The target is a four helix bundle protein; the sequence shown may be only one domain of it.

Target sequence: MAMRKDQIPDNKFTLPLDARELALYTRQITKNAKVFDLEIDASLPGQLRATADRIFFDIFGANDLRLDKPNEREERFKLQRHAVRLCTVLLAEIDMAKASYHLSGKRCSFWGNTVRDIRQRCRDWHESDAKRAKAL

The site lies entirely on helices. One stretch runs from T14 to Q28, the other from K106 to R121. Together they offer greasy and aromatic surface (L17, L22, L24, Y25, F110), acids (D18, E21, D117) and bases (K106, R107, R116, R121).

The binder is a nanobody, a single antibody domain that reaches its target mainly through three loops, CDR1, CDR2 and CDR3. Its residues are numbered sequentially along the chain.

Starting binder sequence: EVKLVESGGGLVQPGGSLRLSCAASGSIYRLTPMGWYRQTPGKQRDLVADIFRSGITNYGDSVKGRFTISRDNTKNTVYLQMNSLKPEDTAVYYCYGAGLLRPEYWGQGTQVTVSS

Modelled complex:
Amino acid sequence: MAMRKDQIPDNKFTLPLDARELALYTRQITKNAKVFDLEIDASLPGQLRATADRIFFDIFGANDLRLDKPNEREERFKLQRHAVRLCTVLLAEIDMAKASYHLSGKRCSFWGNTVRDIRQRCRDWHESDAKRAKAL
Amino acid sequence: EVKLVESGGGLVQPGGSLRLSCAASGSIYRLTPMGWYRQTPGKQRDLVADIFRSGITNYGDSVKGRFTISRDNTKNTVYLQMNSLKPEDTAVYYCYGAGLLRPEYWGQGTQVTVSS
């Protein structure tokens, strides 16, 4: 998994790379003690990281499963739907972080909008795969 | 190296329209969001509009219903259609692009002037 932005070809499917970056961004900001003071809440930063990681893992795993094999297709779809649900959970966790810490409105808006972007792209990916699977 | 190149600014009468474009060139083909901020002298830059790869958009309150942002992901280009322009829309409009774990990228700015 050596997906660096300078190594992406000219194709348009970047969702796994962007989900990876969301997970890394979430790790970066939740370990910043000036923003996430562990004296206030020691557990929420870990929950944020775990949820963002799982979104990436589900998207990465789904992309590795073949659409043209029924067993793999069923699991691929489950992972896509689970990633969508976890994006919604992450938005709730970000809202809780905003309420619990003194996060800037710009940071929360950017972070949350990025999660919404990934969620919608994952929904679109699932819908596209479902249409393609009907043609198999 | 990434460059953001704006075009489409100028002078227009109140009630008129302008269309701005911003093309991102270079190795950053995953900018999300991309969009526009504007600035009048002595004030901070205010969000005009931005758009994510999914098509999710955000607008500043003062431009909702009058401005429309769109993007062509195959060209990493965003467009801002500005209708019903008012003198209050006079500003330097900066294209910007952002992303997780990346610095913000800004264009050089293009002047929009709305006056009789």

In the starting model, CDR1 and CDR2 supply mostly polar and charged contacts, while L100 and L101 of CDR3 rest on the greasy patch. Structures and binding effects here are all computed; none has been measured.

Each design below changes the best design so far.

## Design 1: R30T/L101I

Put simply, R30T/L101I is predicted to make this binder stick to the target less tightly, so the best design so far stays as it was. In CDR1, binder R30 packs against target T14 and L17 and forms salt bridges with D18 and E21; T30 only touches D18. In CDR3, I101 keeps L101's contacts with E21, L24 and Y25. Losing a positive charge beside two acids is a likely reason, though the two mutations were not tested apart.

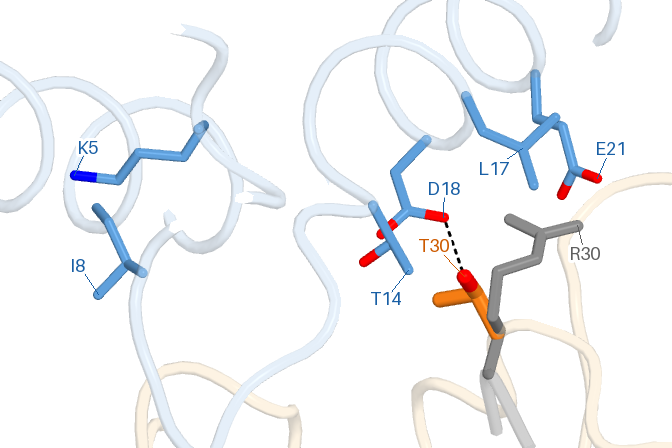
R30T in CDR1, with the old side chain gray, the new one orange and target residues including T14, L17, D18 and E21 blue. Each close-up shows one of several predicted models, with close polar atoms joined by dashes; the description keeps to bonds found in a majority of the models.

## Design 2: T32G/I56T

Entry — T32G/I56T, binder against the target: a large predicted regression from the best design so far, which is kept. Binder T32 (CDR1) has only faint contact with target F110 and D117, and I56 (CDR2) packs against R116. With both changed, the model no longer places the binder reliably. Both mutations trim side chains, which may cost contact surface, but their effects cannot be separated.

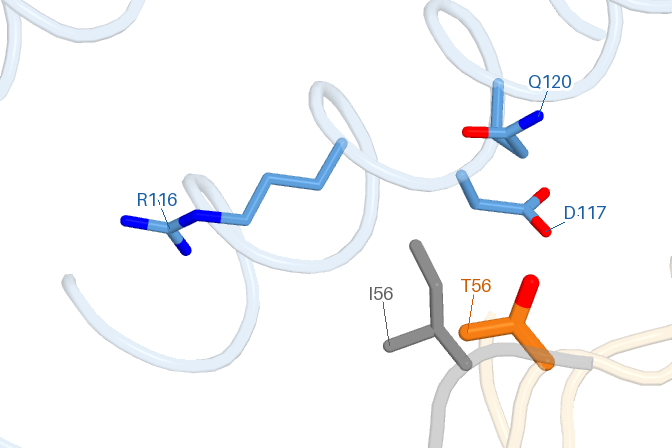
I56T in CDR2, near target residues R116, D117 and Q120.

## Design 3: Y29A

Versus the best design so far, Y29A is predicted to bind about equally well, and it is not carried forward. Binder Y29, in CDR1, packs against target I8 and hydrogen-bonds to its backbone. A29 has no lasting contact with the target, while R53's backbone gains a hydrogen bond to D117. The tyrosine's contacts at this edge of the interface seem to contribute little.

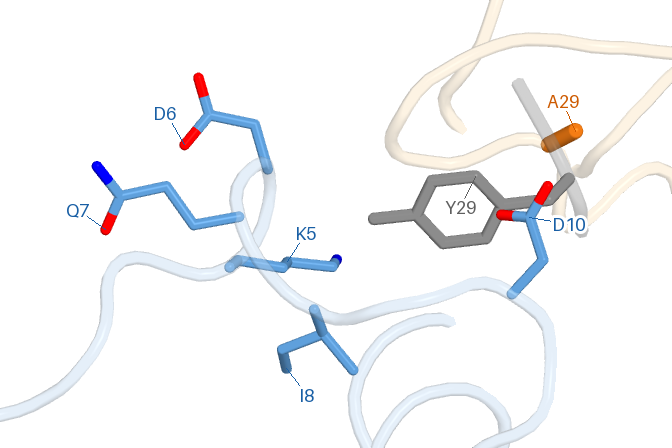
Y29A in CDR1, near target residues K5, D6, Q7, I8 and D10.

## Design 4: R53A

Flagging R53A — probably indistinguishable from the best design so far, by prediction, so that design stands. Binder R53, in CDR2, packs against target R121 despite their like charges. A53 still touches R121, and its backbone hydrogen-bonds to D117. The pose also shifts: T32 gains a hydrogen bond to D117, F52 gains packing on F110, and R30 loses its salt bridge with D18 and comes near R121. These gains and losses may roughly cancel.

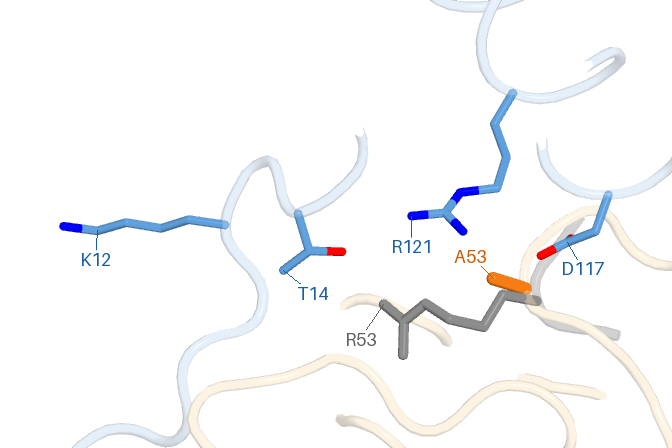
R53A in CDR2, near target residues K12, T14, D117 and R121.

## Design 5: Y29T

Once the Y29T variant is adopted, the binder is predicted to bind the target about as before, and the best design so far is retained. Binder T29 gives up the tyrosine's contacts with target I8 and instead packs against D10 and hydrogen-bonds to it. One modest polar contact replaces another, which fits a position that tolerates change.

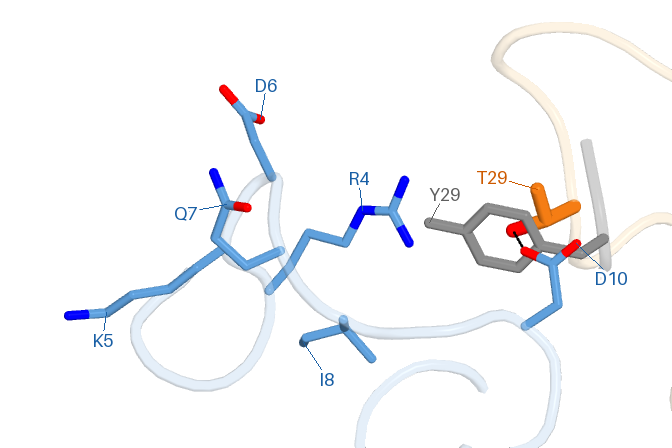
Y29T in CDR1, near target residues I8 and D10.

## Design 6: S54W

Put simply, S54W is predicted to make this binder stick to the target much less tightly, and it is dropped. Binder S54, in CDR2, hydrogen-bonds to target D117 through both backbone and side chain, and packs against D117, Q120 and R121. With W54 the model finds no dependable arrangement of the two proteins. Tryptophan is probably too bulky for the space a serine fills.

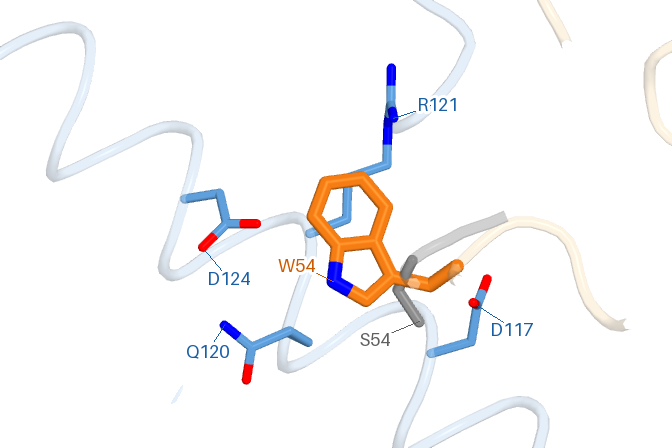
S54W in CDR2, near target residues D117, Q120, R121 and D124.

## Design 7: L101Y

Entry — L101Y, binder against the target: a large predicted regression from the best design so far, which remains in place. Binder L101, in CDR3, packs against target E21, L24 and Y25. No trustworthy pose emerges with Y101, so its contacts cannot be compared. The larger, partly polar tyrosine may suit this greasy spot poorly.

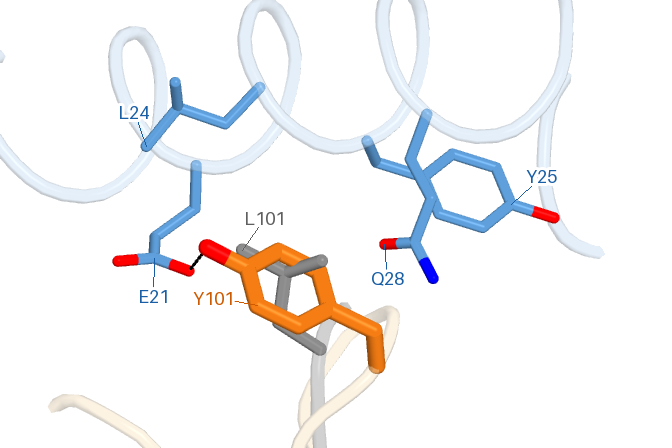
L101Y in CDR3, near target residues E21, L24, Y25 and Q28.

## Design 8: F52K

Versus the best design so far, F52K is predicted to bind far worse, and it goes no further. Binder F52, in CDR2, packs its aromatic ring against target N113 and D117. The model cannot settle on a position for the binder once K52 is there. Although D117 is acidic, a lysine cannot replace the phenylalanine's greasy, aromatic surface, and that is the likelier reason.

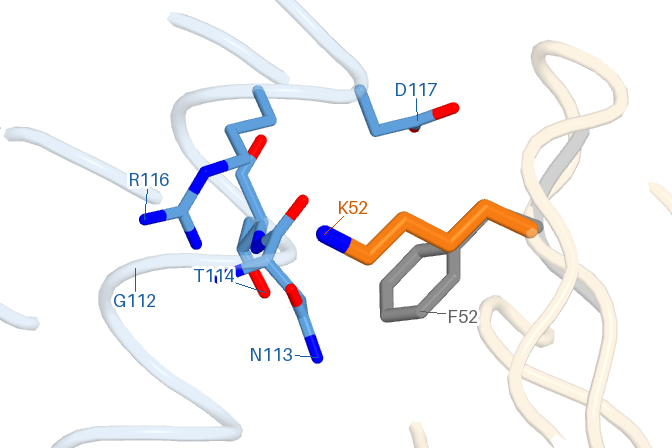
F52K in CDR2, laid onto the earlier design's pose, near target residues N113, T114, R116 and D117.

## Design 9: R30G/S54P

Flagging R30G/S54P — probably much looser than the best design so far, by prediction, so nothing changes. R30G removes the CDR1 side chain that packs on target T14 and L17 and pairs with D18 and E21. S54P alters the CDR2 residue that hydrogen-bonds to D117. The predicted complex becomes unreliable. Lost charge and lost hydrogen bonding are both plausible causes, and this design cannot tell them apart.

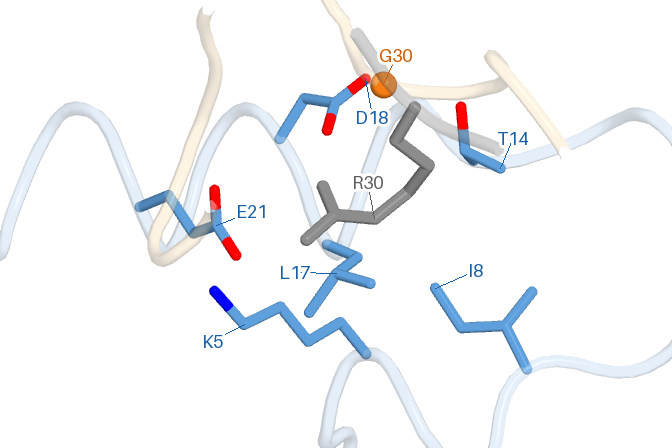
R30G in CDR1, laid onto the earlier design's pose, near target residues T14, L17, D18 and E21.

## Design 10: S54R

Once the S54R variant is adopted, the binder is predicted to bind the target far more loosely, and the mutation is set aside. It replaces the small CDR2 serine, with its contacts to target D117, Q120 and R121, by a long, charged side chain. The model offers no pose worth trusting. Arginine might have paired with D117, but its size, and its charge close to R121, probably count against it.

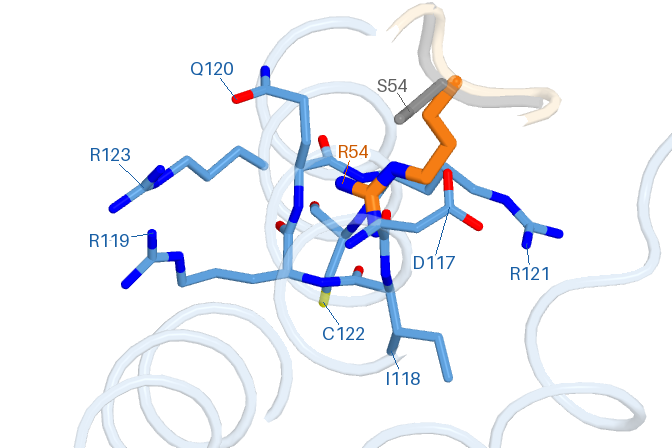
S54R in CDR2, laid onto the earlier design's pose, near target residues D117, Q120 and R121.

## Design 11: R53G/L101H

Put simply, R53G/L101H is predicted to make this binder stick to the target much less tightly, and the best design so far holds. R53 is the CDR2 residue packed on target R121; L101 is the CDR3 leucine against E21, L24 and Y25. With both replaced, the interface cannot be modelled with confidence. A polar histidine in a greasy contact is a reasonable suspect, but the pair leaves the blame unassigned.

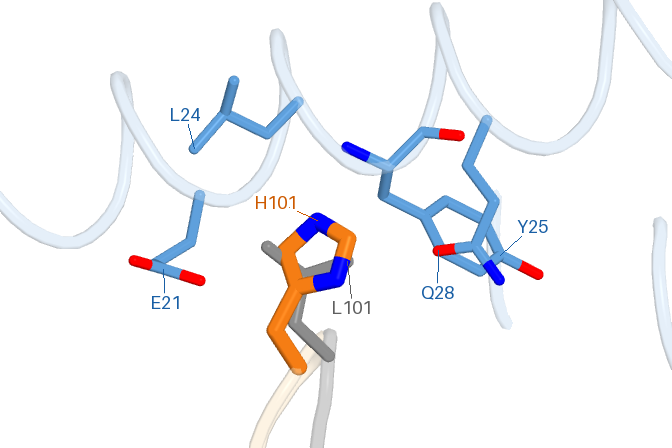
L101H in CDR3, near target residues E21, L24, Y25 and Q28.

## Design 12: F52H/N58S

Entry — F52H/N58S, binder against the target: a large predicted regression from the best design so far, which is unchanged. Both positions are in CDR2. Binder F52 packs against target N113 and D117, while N58 only grazes N113. The variant yields no firm pose. Histidine is aromatic but smaller and more polar than phenylalanine, a possible reason, though N58S may also contribute.

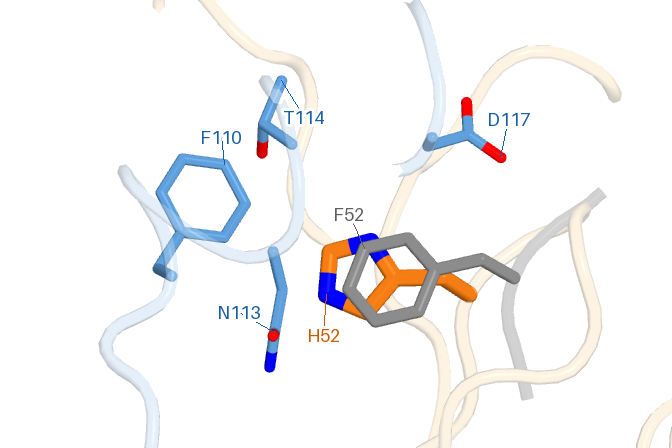
F52H in CDR2, near target residues F110, N113, T114 and D117.

## Design 13: T32N/R53K

Versus the best design so far, T32N/R53K is predicted to bind better, and it becomes the new best. In CDR1, N32 gains a hydrogen bond to target D117. In CDR2, K53 still packs on R121, and adds a salt bridge with D18, a hydrogen bond to T14 and a backbone hydrogen bond to D117. F52 also reaches F110, while R30 loses its contacts with T14 and D18. The new polar and charged pairings probably help, but the credit stays shared.

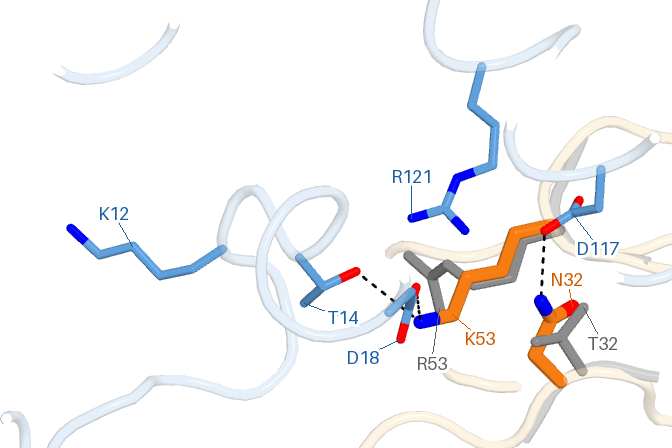
T32N and R53K, near target residues T14, D18, D117 and R121.

## Design 14: P33A

Flagging P33A — probably tighter than the best design so far, by prediction, so it is carried forward. Binder A33, in CDR1, still packs on target F110, as P33 did. Around it, A98 also packs on F110 and F52 reaches T114, while N32 loses its hydrogen bond to D117. The smaller alanine may let neighboring residues sit closer to the helix.

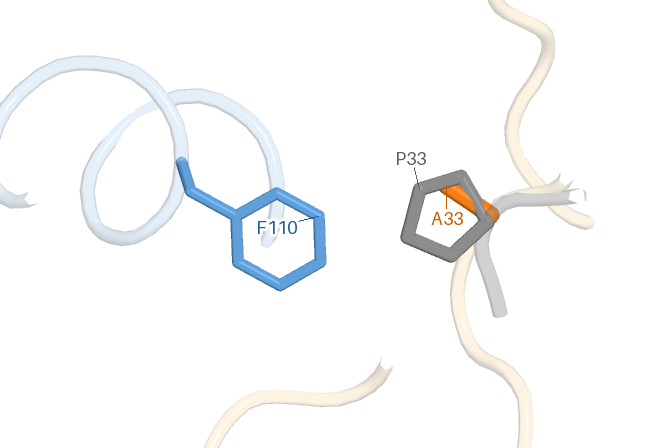
P33A in CDR1, near target residue F110.

## Design 15: N32K

Once the N32K variant is adopted, the binder is predicted to bind the target more loosely, so the P33A design remains the best so far. In CDR1, K32 forms salt bridges with target D18 and E21 and packs on E21 and F110, where N32 made only slight contact. R30 also pairs with E21, but A33 loses its packing on F110. That loss may matter; otherwise the contacts do not explain the result.

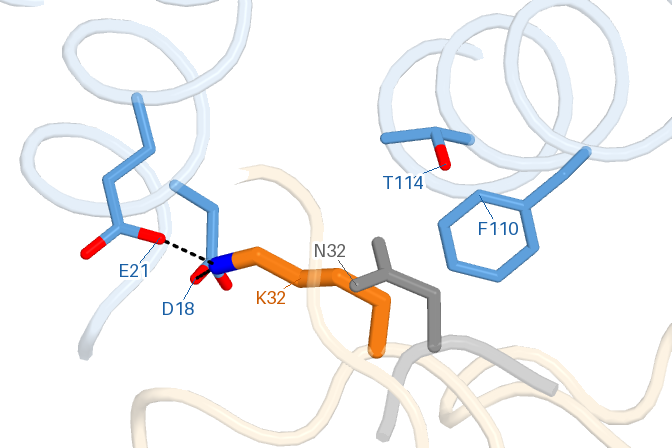
N32K in CDR1, near target residues D18, E21, F110 and T114.

## Design 16: I56L

Put simply, I56L is predicted to make this binder stick to the target more tightly, and it becomes the new best. In CDR2, I56 packs on target R116, whereas L56 packs on N113 instead. Elsewhere, R30 gains a salt bridge with E21 and N32 packs on F110. Leucine is as greasy as isoleucine but differently shaped, which may be what allows this rearrangement.

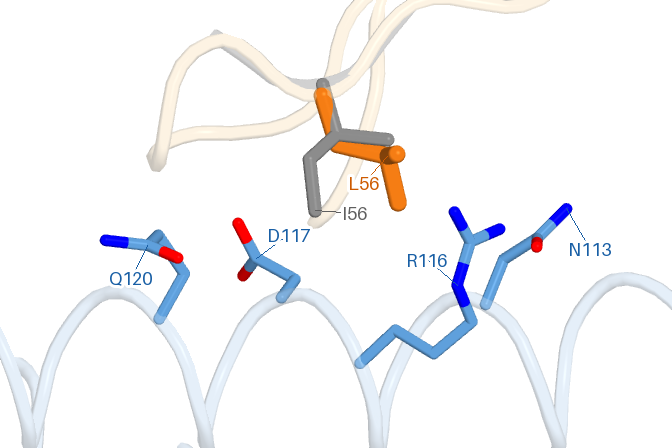
I56L in CDR2, near target residues N113, R116, D117 and Q120.

## Design 17: S54T

Entry — S54T, binder against the target: a predicted regression from the best design so far, which is kept. In CDR2, T54 retains every contact S54 makes with target D117, Q120 and R121, including both hydrogen bonds to D117. N58 gains a hydrogen bond to N113, and N32 loses its packing on F110. The contacts do not clearly account for the drop; the extra methyl group may simply be a poor fit.

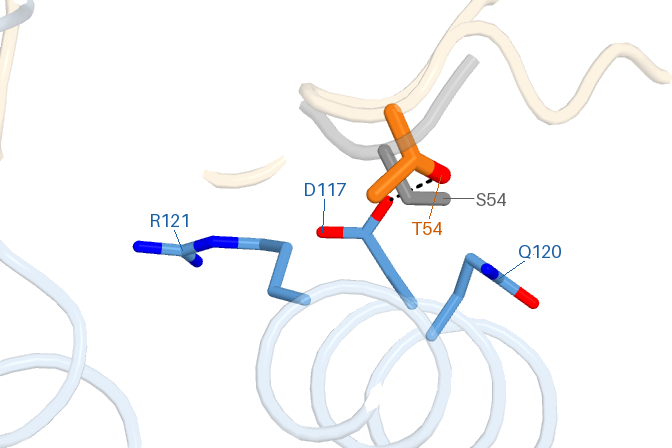
S54T in CDR2, near target residues D117, Q120 and R121.

## Design 18: I28V

Versus the best design so far, I28V is predicted to bind about equally well, so it is not adopted. Neither I28 nor V28, in CDR1, has a stable contact with the target. The one listed change is that N32 no longer packs on F110. A small trim between two greasy side chains, away from the interface, would be expected to matter little.

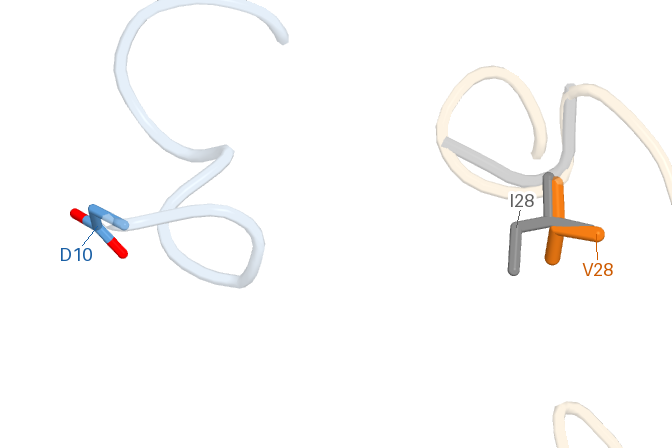
I28V in CDR1, near target residue D10.

## The final design

The best design overall is the one completed by I56L. It carries T32N, P33A, R53K and I56L, and is predicted to bind far better than the starting binder, with a confidently modelled interface.

Final binder sequence: EVKLVESGGGLVQPGGSLRLSCAASGSIYRLNAMGWYRQTPGKQRDLVADIFKSGLTNYGDSVKGRFTISRDNTKNTVYLQMNSLKPEDTAVYYCYGAGLLRPEYWGQGTQVTVSS

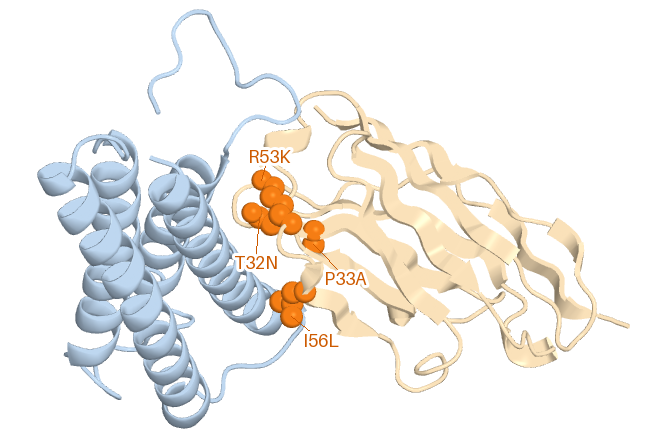
The whole final complex, with the target pale blue, the binder pale orange and the side chains that differ from the start shown as orange spheres.

## What this target wants from a binder

The predictions favor a greasy core with polar and charged contacts around it. In the final model, F52 and L100 pack around target F110 and T114, while L101 covers E21, L24 and Y25. Keep 52 large, greasy and aromatic: lysine fails there, and so does histidine, though alongside N58S. Keep 101 as leucine: tyrosine fails alone, and histidine and isoleucine do worse in paired designs. L100 was never varied.

Position 54 calls for serine. Tryptophan and arginine are strongly disfavored, threonine less so, and proline fails in a pair. Here, avoid bulk beside D117 and R121.

Positive charge suits the acids D18 and E21, but placement matters. K53 is part of a successful pair and R30 pairs with E21 in the final model, yet lysine at 32 is predicted to hurt. Both replacements of R30 came in paired designs that did worse, so keeping it is sensible rather than proven.

Small alanine at 33 and leucine at 56 are favored. Positions 28 and 29 tolerate the changes tried, so they are poor places to look for large gains.